Client: My target is a RES domain-containing protein: MTSRERAALGPPPASLAGFPAYLVDEQADLFRAHRSDRGPWWFGNDGSGRFDLPAPRGTCYVALDPLSALRERLGPVLGGSQAVPESLLETSVMSRLRLVASRELADVQDTRAADFGVTRELESMVPYAVPQAWARAFDEAGSGGVRYGPRFTTGDHSAVALFDAAGAPDWPTDPDPVPAARVPGAPVSLPTPRRADLTVVRPPRTRTTSTSGR

The starting minibinder is: MGYKRTEVDESLEDFLANLPDDTKILPVQDNANEKKYFIDESDGSEYLLIYDKTTGKLFIEDLDDY

The two are predicted to dock like this:
């Protein structure tokens, strides 16, 4: 193991006092891409998310712009082609959400975060054990969440991990969510054929009943 | 995004052959390490089916939020 490999991001320091903060007020738009048959708010704690808190706490992932929120949902399917299954877009919507009370988030996109040992690995590394240790430390320090760089969107964009009690709170929702395919910058989609359609043998065409003219 | 993959005690070929005919399937990645399919079943389940080429093991990764 090289010295460069051994310099990988470690656990949080003992104190996060003075860690830079980012304010999200009630006027700020938050965006979440989610299933159309589910509510937009979900605070999970099963360890599948980068900043998941343990029970009875949870983490809800949003973004400050719709494209970032969409690409965070689509990330697992953004393989080499950067095209996505059509049916995944068809079952997804974008909700615009607002908090009912302001929060201060730990701002890992602030250059002063580096004074606490933060590197870009916090927002990009896998597996998530170290990021989740930082999330616990931020929550224990009283941060309402984390502002970080979204893994699947380059440029000047922000993702937000909100901290709260686990579950689906009864908070205000978007009465008119946008279909995911209509989000500006949504990836190109590919047809998602049914298994039966991939194995269909077309019958021979009968002679002159072909689709002449149309 | 999660990294919780549940191992499936089936071959890739048998798993695909046993899917209902109305299941939607799309290959989304095929590299040196893995084959990955998006699966959308008629009951609303959306998941990734992942064949790990390095171990020969099959996994499911759920795409649902809860």
């Amino acid at each position: 193991m090289t010295s460069r490999e051994r310099a990988a991001l470690g656990p949080p320091p003992a104190s996060l006092a003075g860690f830079p903060a980012y304010l999200v007020d009630e006027q700020a738009d938050l965006f979440r891409a989610h299933r159309s048959d589910r509510g937009p708010w979900w605070f999970g704690n099963d360890g599948s998310g980068r900043f998941d808190l343990p029970a009875p706490r949870g983490t809800c992932y949003v973004a400050l712009d719709p494209l970032s929120a969409l690409r965070e949902r689509l990330g697992p399917v953004l393989g080499g082609s950067q095209a996505v299954p059509e049916s995944l877009l068809e079952t997804s919507v974008m909700s615009r959400l607002r908090l009912v009370a302001s929060r201060e988030l730990a701002d890992v996109q602030d250059t002063r975060a580096a004074d606490f040992g933060v590197t870009r690995e916090l927002e990009s590394m896998v597996p998530y054990a170290v990021p989740q240790a930082w999330a616990r430390a931020f929550d224990e320090a009283g941060s309402g969440g984390v502002r970080y760089g979204p893994r699947f969107t380059t440029g000047d964009h922000s993702a937000v991990a909100l901290f709260d009690a686990a579950g689906a709170p009864d908070w205000p929702t978007d009465p008119d969510p946008v279909p995911a395919a209509r989000v500006p910058g949504a990836p190109v989609s590919l047809p998602t054929p049914r298994r039966a359609d991939l194995t269909v043998v077309r019958p021979p065409r009968t002679r002159t009943t072909s689709t002449s003219g149309r | 995004m999660g990294y919780k993959r549940t191992e499936v005690d089936e071959s890739l070929e048998d798993f695909l052959a046993n899917l209902p005919d109305d299941t939607k399937i799309l290959p989304v990645q095929d590299n040196a390490n893995e084959k990955k399919y998006f699966i959308d079943e008629s009951d609303g389940s959306e998941y990734l089916l992942i064949y790990d080429k390095t171990t020969g093991k099959l996994f499911i990764e759920d795409l649902d939020d809860y």

How does it sit?

Consultant: All structures and outcomes here come from computation, and no affinity is measured. Binder residues 21 to 25 form backbone hydrogen bonds along the target's P193 to A196. The binder's L26, V28 and F38 cover target P85, while its L48 and L63 meet target P76. Binder E46, D64 and D65 form salt bridges with target arginines, and the N-terminus lies near target S48 and Y128.

Client: I can only afford candidates that improve binding. Does A17->E/D64->N/D65->P qualify?

Consultant: It doesn't; predicted binding is flat. Binder N64 trades a salt bridge with target R35 for a hydrogen bond to R73, and P65 gives up target R32 and W42. Those charge pairs may be dispensable, or the changes may offset each other.

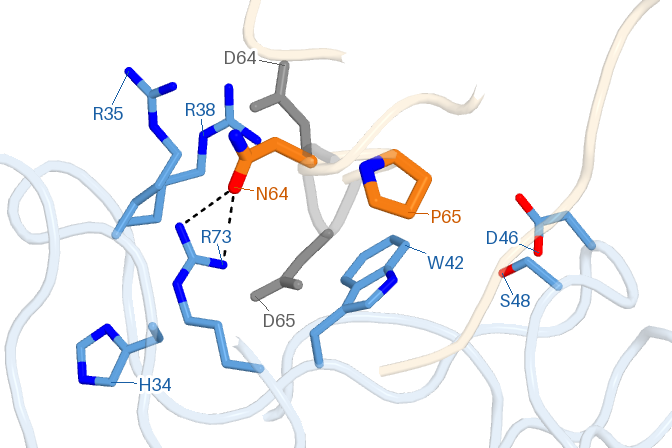
D64->N/D65->P near target R35, W42 and R73, with old side chains gray, new ones orange and target residues blue. These views use one predicted model apiece and draw its polar contacts as dashes; a bond that most other predictions lack is treated as absent in the text.

Client: What would you expect K36->I/E46->N/Y66->F to do to binding?

Consultant: Probably weaken it, and the model finds no reliable placement. Isoleucine cannot make K36's hydrogen bond to the backbone of target P76, and asparagine lacks the charge E46 offers target R35 and R73. Either could contribute.

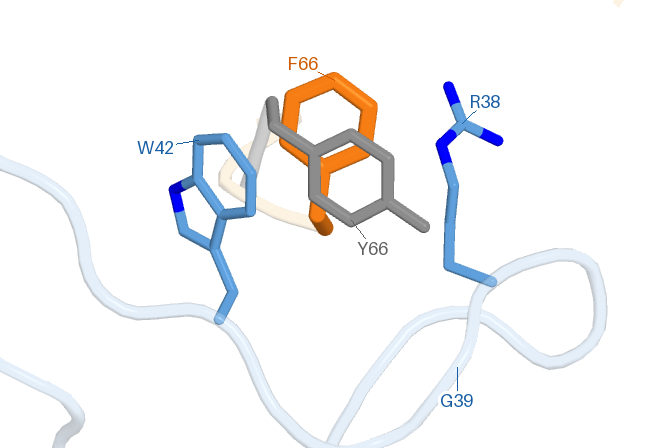
Y66->F, overlaid on the earlier pose, beside target R38 and W42.

Client: Is Y3->L/L63->V an upgrade?

Consultant: No, a large predicted downgrade, with the pose uncertain. Binder Y3 rests against target V126 and Y128, and L63 against P76 and V77. Both replacements are smaller and may leave gaps.

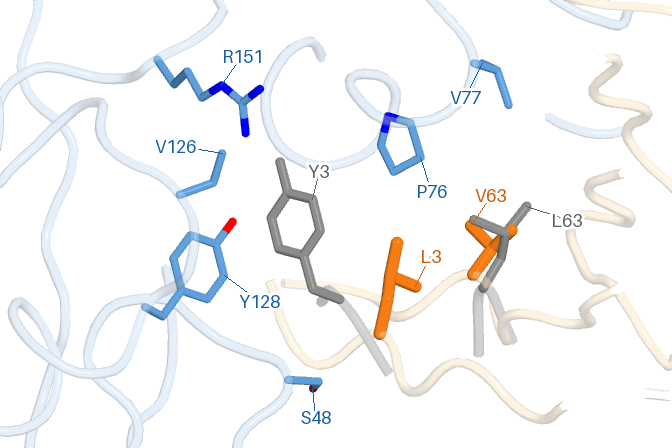
Y3->L/L63->V, overlaid on the earlier pose, near target P76, V77 and Y128.

Client: Would M1->H/Q29->Y compromise the binder's hold?

Consultant: Yes, likely, and no dependable pose emerges. Binder M1 lies against target P76, where a polar ring may fit less well than flexible methionine. Q29 only grazes target G79.

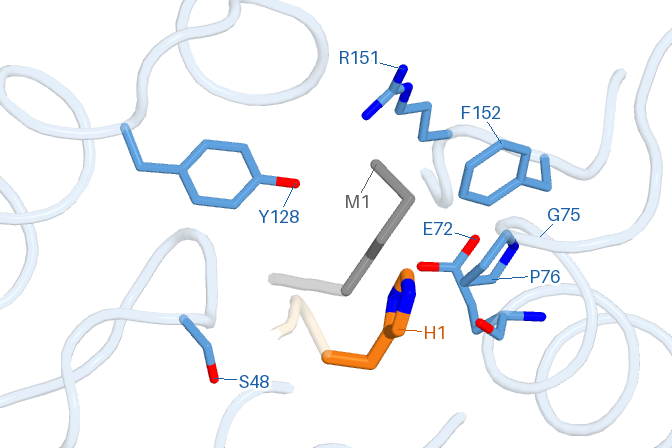
M1->H near target P76 and Y128.

Client: Does M1->A/L16->Q qualify as an improvement?

Consultant: It doesn't; predicted binding drops sharply and the placement is unclear. Alanine removes most of the side chain touching target P76. Binder L16 bonds to target R195 through its backbone, so glutamine might instead disturb the binder's own packing.

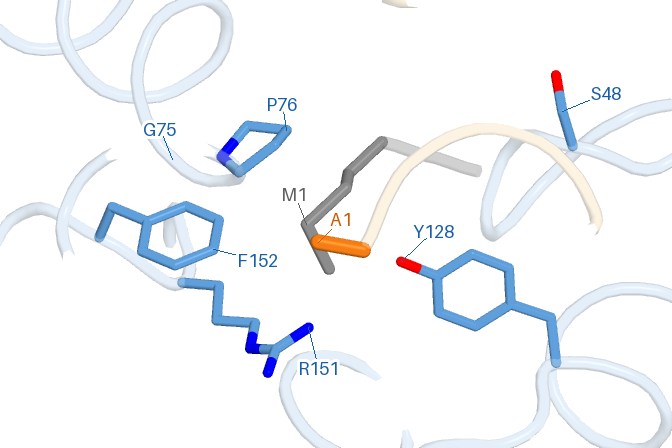
M1->A, overlaid on the earlier pose, near target P76 and Y128.

Client: What should K24->H/F38->I/E46->W do?

Consultant: Probably weaken binding, leaving no trustworthy pose. Binder F38 spans target P85, L88 and T192, which isoleucine may not manage. Tryptophan puts bulk in E46's polar site, and histidine replaces the lysine lying along target T192 and R194. Their effects cannot be separated.

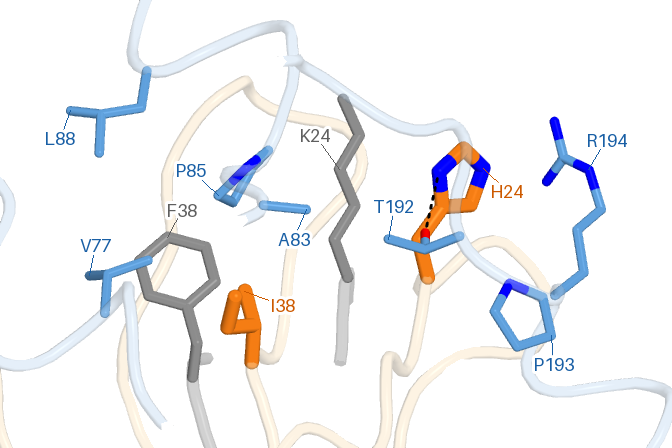
K24->H/F38->I near target P85, L88, T192 and R194.

Client: Is D40->E/D65->N an upgrade?

Consultant: Yes, a predicted upgrade, and now the best design so far. Binder E40 keeps the hydrogen bond to target S87, while N65 lets go of target R32 and W42. The pose shifts: binder D64's backbone bonds to target R38, and Y66 moves onto target R73. The longer glutamate may accommodate that shift.

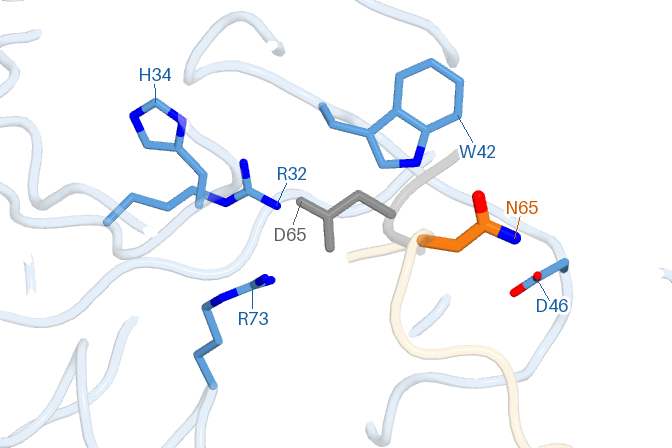
D65->N near target R32, W42 and D46.

Client: Would D21->W/K24->R compromise the hold?

Consultant: Yes, likely. Binder W21 keeps its backbone bonds but loses the salt bridge with target R195. R24 gains a bond to target T192's backbone, yet brings positive charge close to target R194. Both charge changes plausibly hurt.

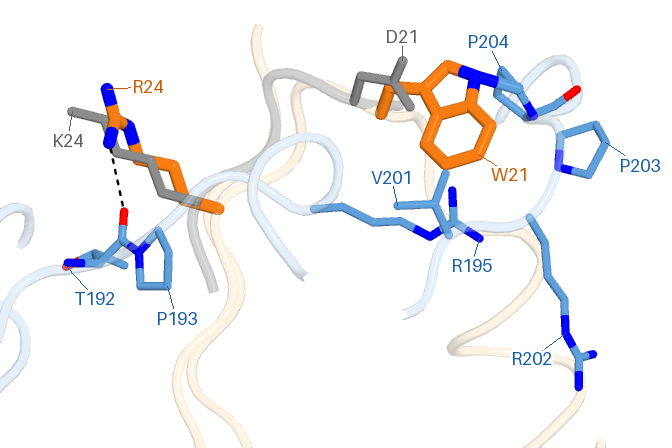
D21->W/K24->R near target T192, P193 and R195.

Client: Does E10->D/E40->D/G44->D earn a place in my budget?

Consultant: It doesn't; predicted binding goes down, although binder D10 gains a salt bridge with target R207. The shorter D40 scarcely reaches target S87. D44 loses glycine's backbone bond to target R35 and sits near target D37, which probably repels it.

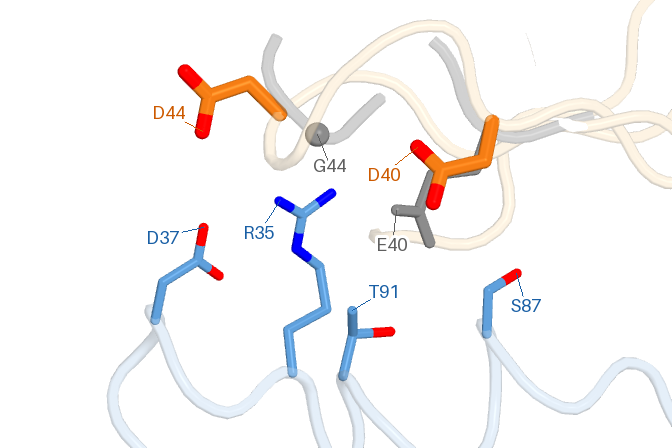
G44->D/E40->D near target R35, D37 and S87.

Client: What would you expect from E46->Q/Y66->K?

Consultant: Probably stronger binding, so both substitutions carry forward. Binder Q46 gives up the salt bridges with target R35 and R73 but still bonds to T91. K66 leaves target R73, and its backbone bonds to R32. Position 46 apparently needs no charge, though the contacts don't clearly explain the gain.

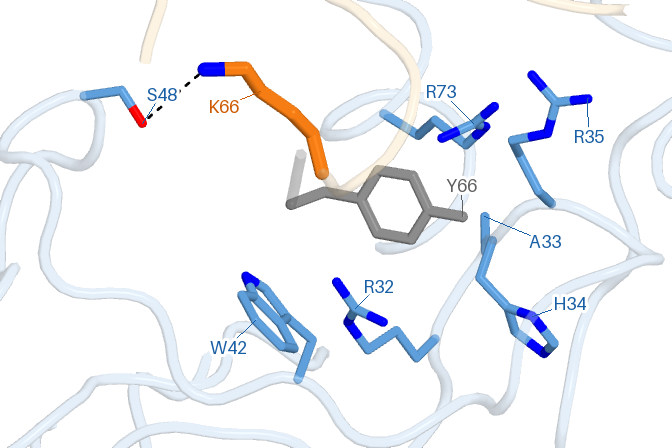
Y66->K near target R32 and R73.

Client: Is K4->H/Q29->Y an upgrade?

Consultant: No, more of a predicted sidegrade, so it is not kept. Binder H4 touches target S48 as lysine does, and Y29 settles against target G79. Since Y29 seems tolerated here, M1->H becomes the likelier cause of their earlier joint loss.

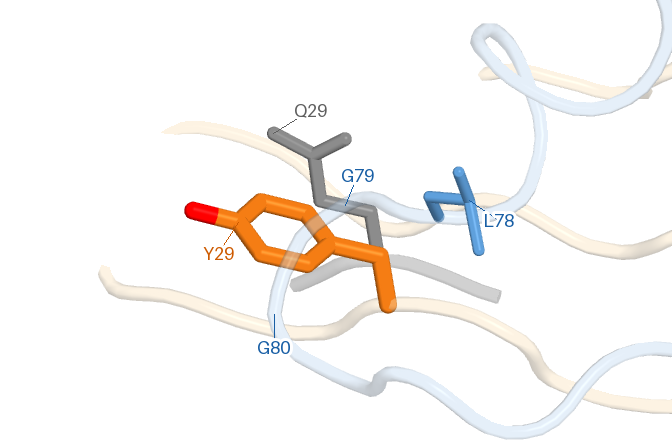
Q29->Y beside target G79.

Client: Would A17->E/D52->N/E61->L compromise the hold?

Consultant: Unlikely; it would probably tighten, making this the best design so far. Binder L61 rests against target P76, which glutamate only brushes, and binder M1 and Y3 gain contacts with target E72 and R73. E17 keeps the same backbone bond to target R195, and N52 makes no lasting contact. Leucine's nonpolar fit against proline is a plausible explanation, but it is not isolated.

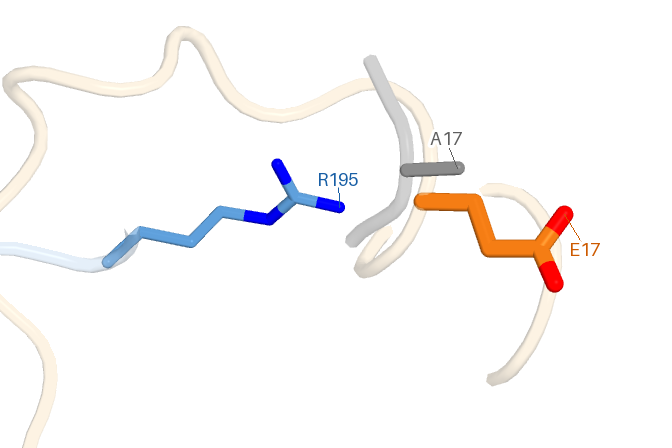
A17->E beside target R195.

Client: Does D22->E/L26->T qualify?

Consultant: It doesn't; predicted binding is flat. Binder T26 still covers target P85 and L190 and adds P193, while E22 stays clear of the target. Binder D21 loses its bonds to target R195 and A196, perhaps offset by binder P20's new backbone bond to R195.

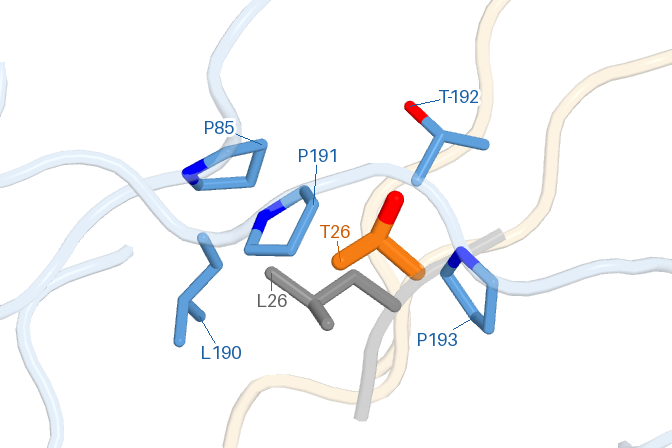
L26->T near target P85, L190 and P193.

Client: What would L16->Y/L19->H do to binding?

Consultant: Probably weaken it greatly. Both new residues gain backbone bonds to target R195, while binder Y3 loses target R73. That hardly explains so large a drop. The leucines may support the binder's fold, which would also fit the earlier loss involving L16->Q.

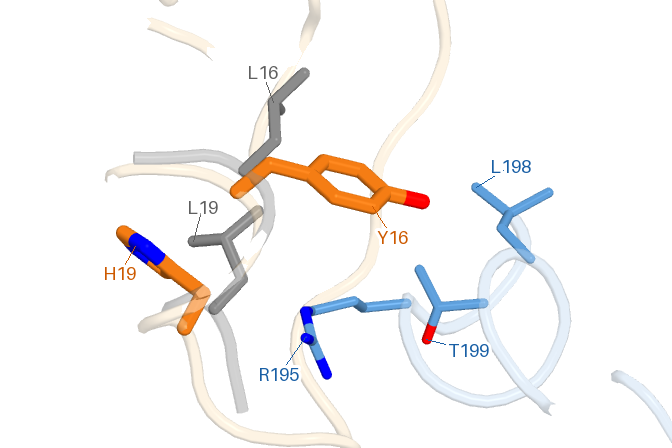
L16->Y/L19->H near target R195 and L198.

Client: Is K36->R/Q46->N an upgrade?

Consultant: No, a large predicted downgrade. Binder R36 keeps the bond to target P76's backbone, but N46 loses glutamine's bonds to target S87 and T91, and binder D21 loosens too. Asparagine, one carbon shorter, probably cannot reach, consistent with the earlier candidate containing it.

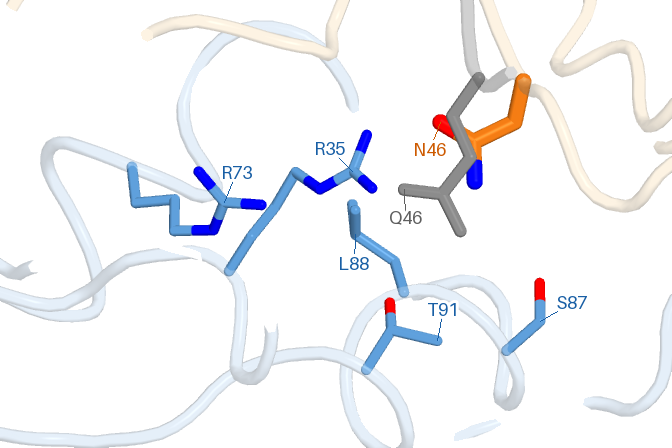
Q46->N near target S87 and T91.

Client: Would Y3->R/K24->Y compromise the hold?

Consultant: Yes, likely severely. Binder R3 loses tyrosine's contacts with target R73 and P76, bonding only to S48 through its backbone. Y24 loses target P193, and binder D21 loses a backbone bond to R195. The ring at position 3 may matter, since both replacements accompany large losses.

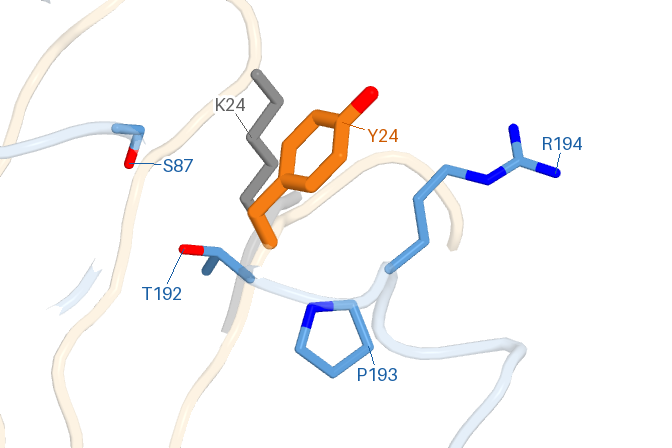
K24->Y near target T192, P193 and R194.

Client: Which design is best overall?

Consultant: The one carrying A17->E/D40->E/E46->Q/D52->N/E61->L/D65->N/Y66->K. It is predicted to bind far better than the start, with a confidently modelled interface.

Its sequence is: MGYKRTEVDESLEDFLENLPDDTKILPVQDNANEKKYFIEESDGSQYLLIYNKTTGKLFILDLDNK

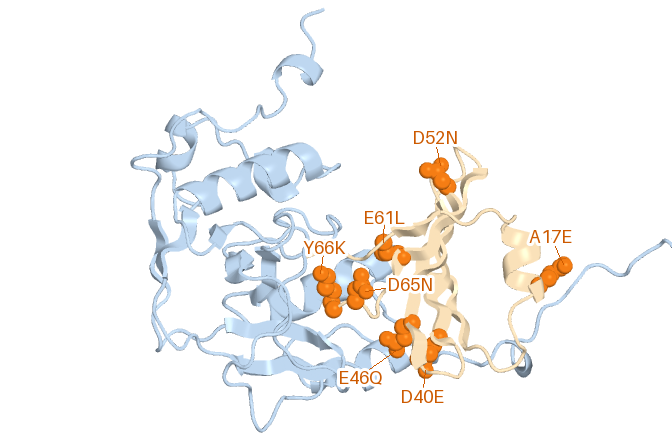
The final complex, with the target pale blue, the binder pale orange and changed side chains as orange spheres.

Client: So what does this target want?

Consultant: The predictions favor backbone pairing along target P193 to A196, with binder D21 opposite R195 and K24 alongside. They favor nonpolar cover for two prolines: binder V28 and F38 on target P85, and L48, L61 and aromatic Y3 on P76. Toward target S87 and T91, they favor long polar side chains, binder E40 and Q46. Salt bridges from positions 46 and 65 appear dispensable.

Because substitutions come in groups, individual credit is an inference. Still, the predictions favor keeping binder M1, L16 and L19, and avoiding shorter side chains at 40 and 46, an acid at 44 near target D37, and arginine or rings at 24.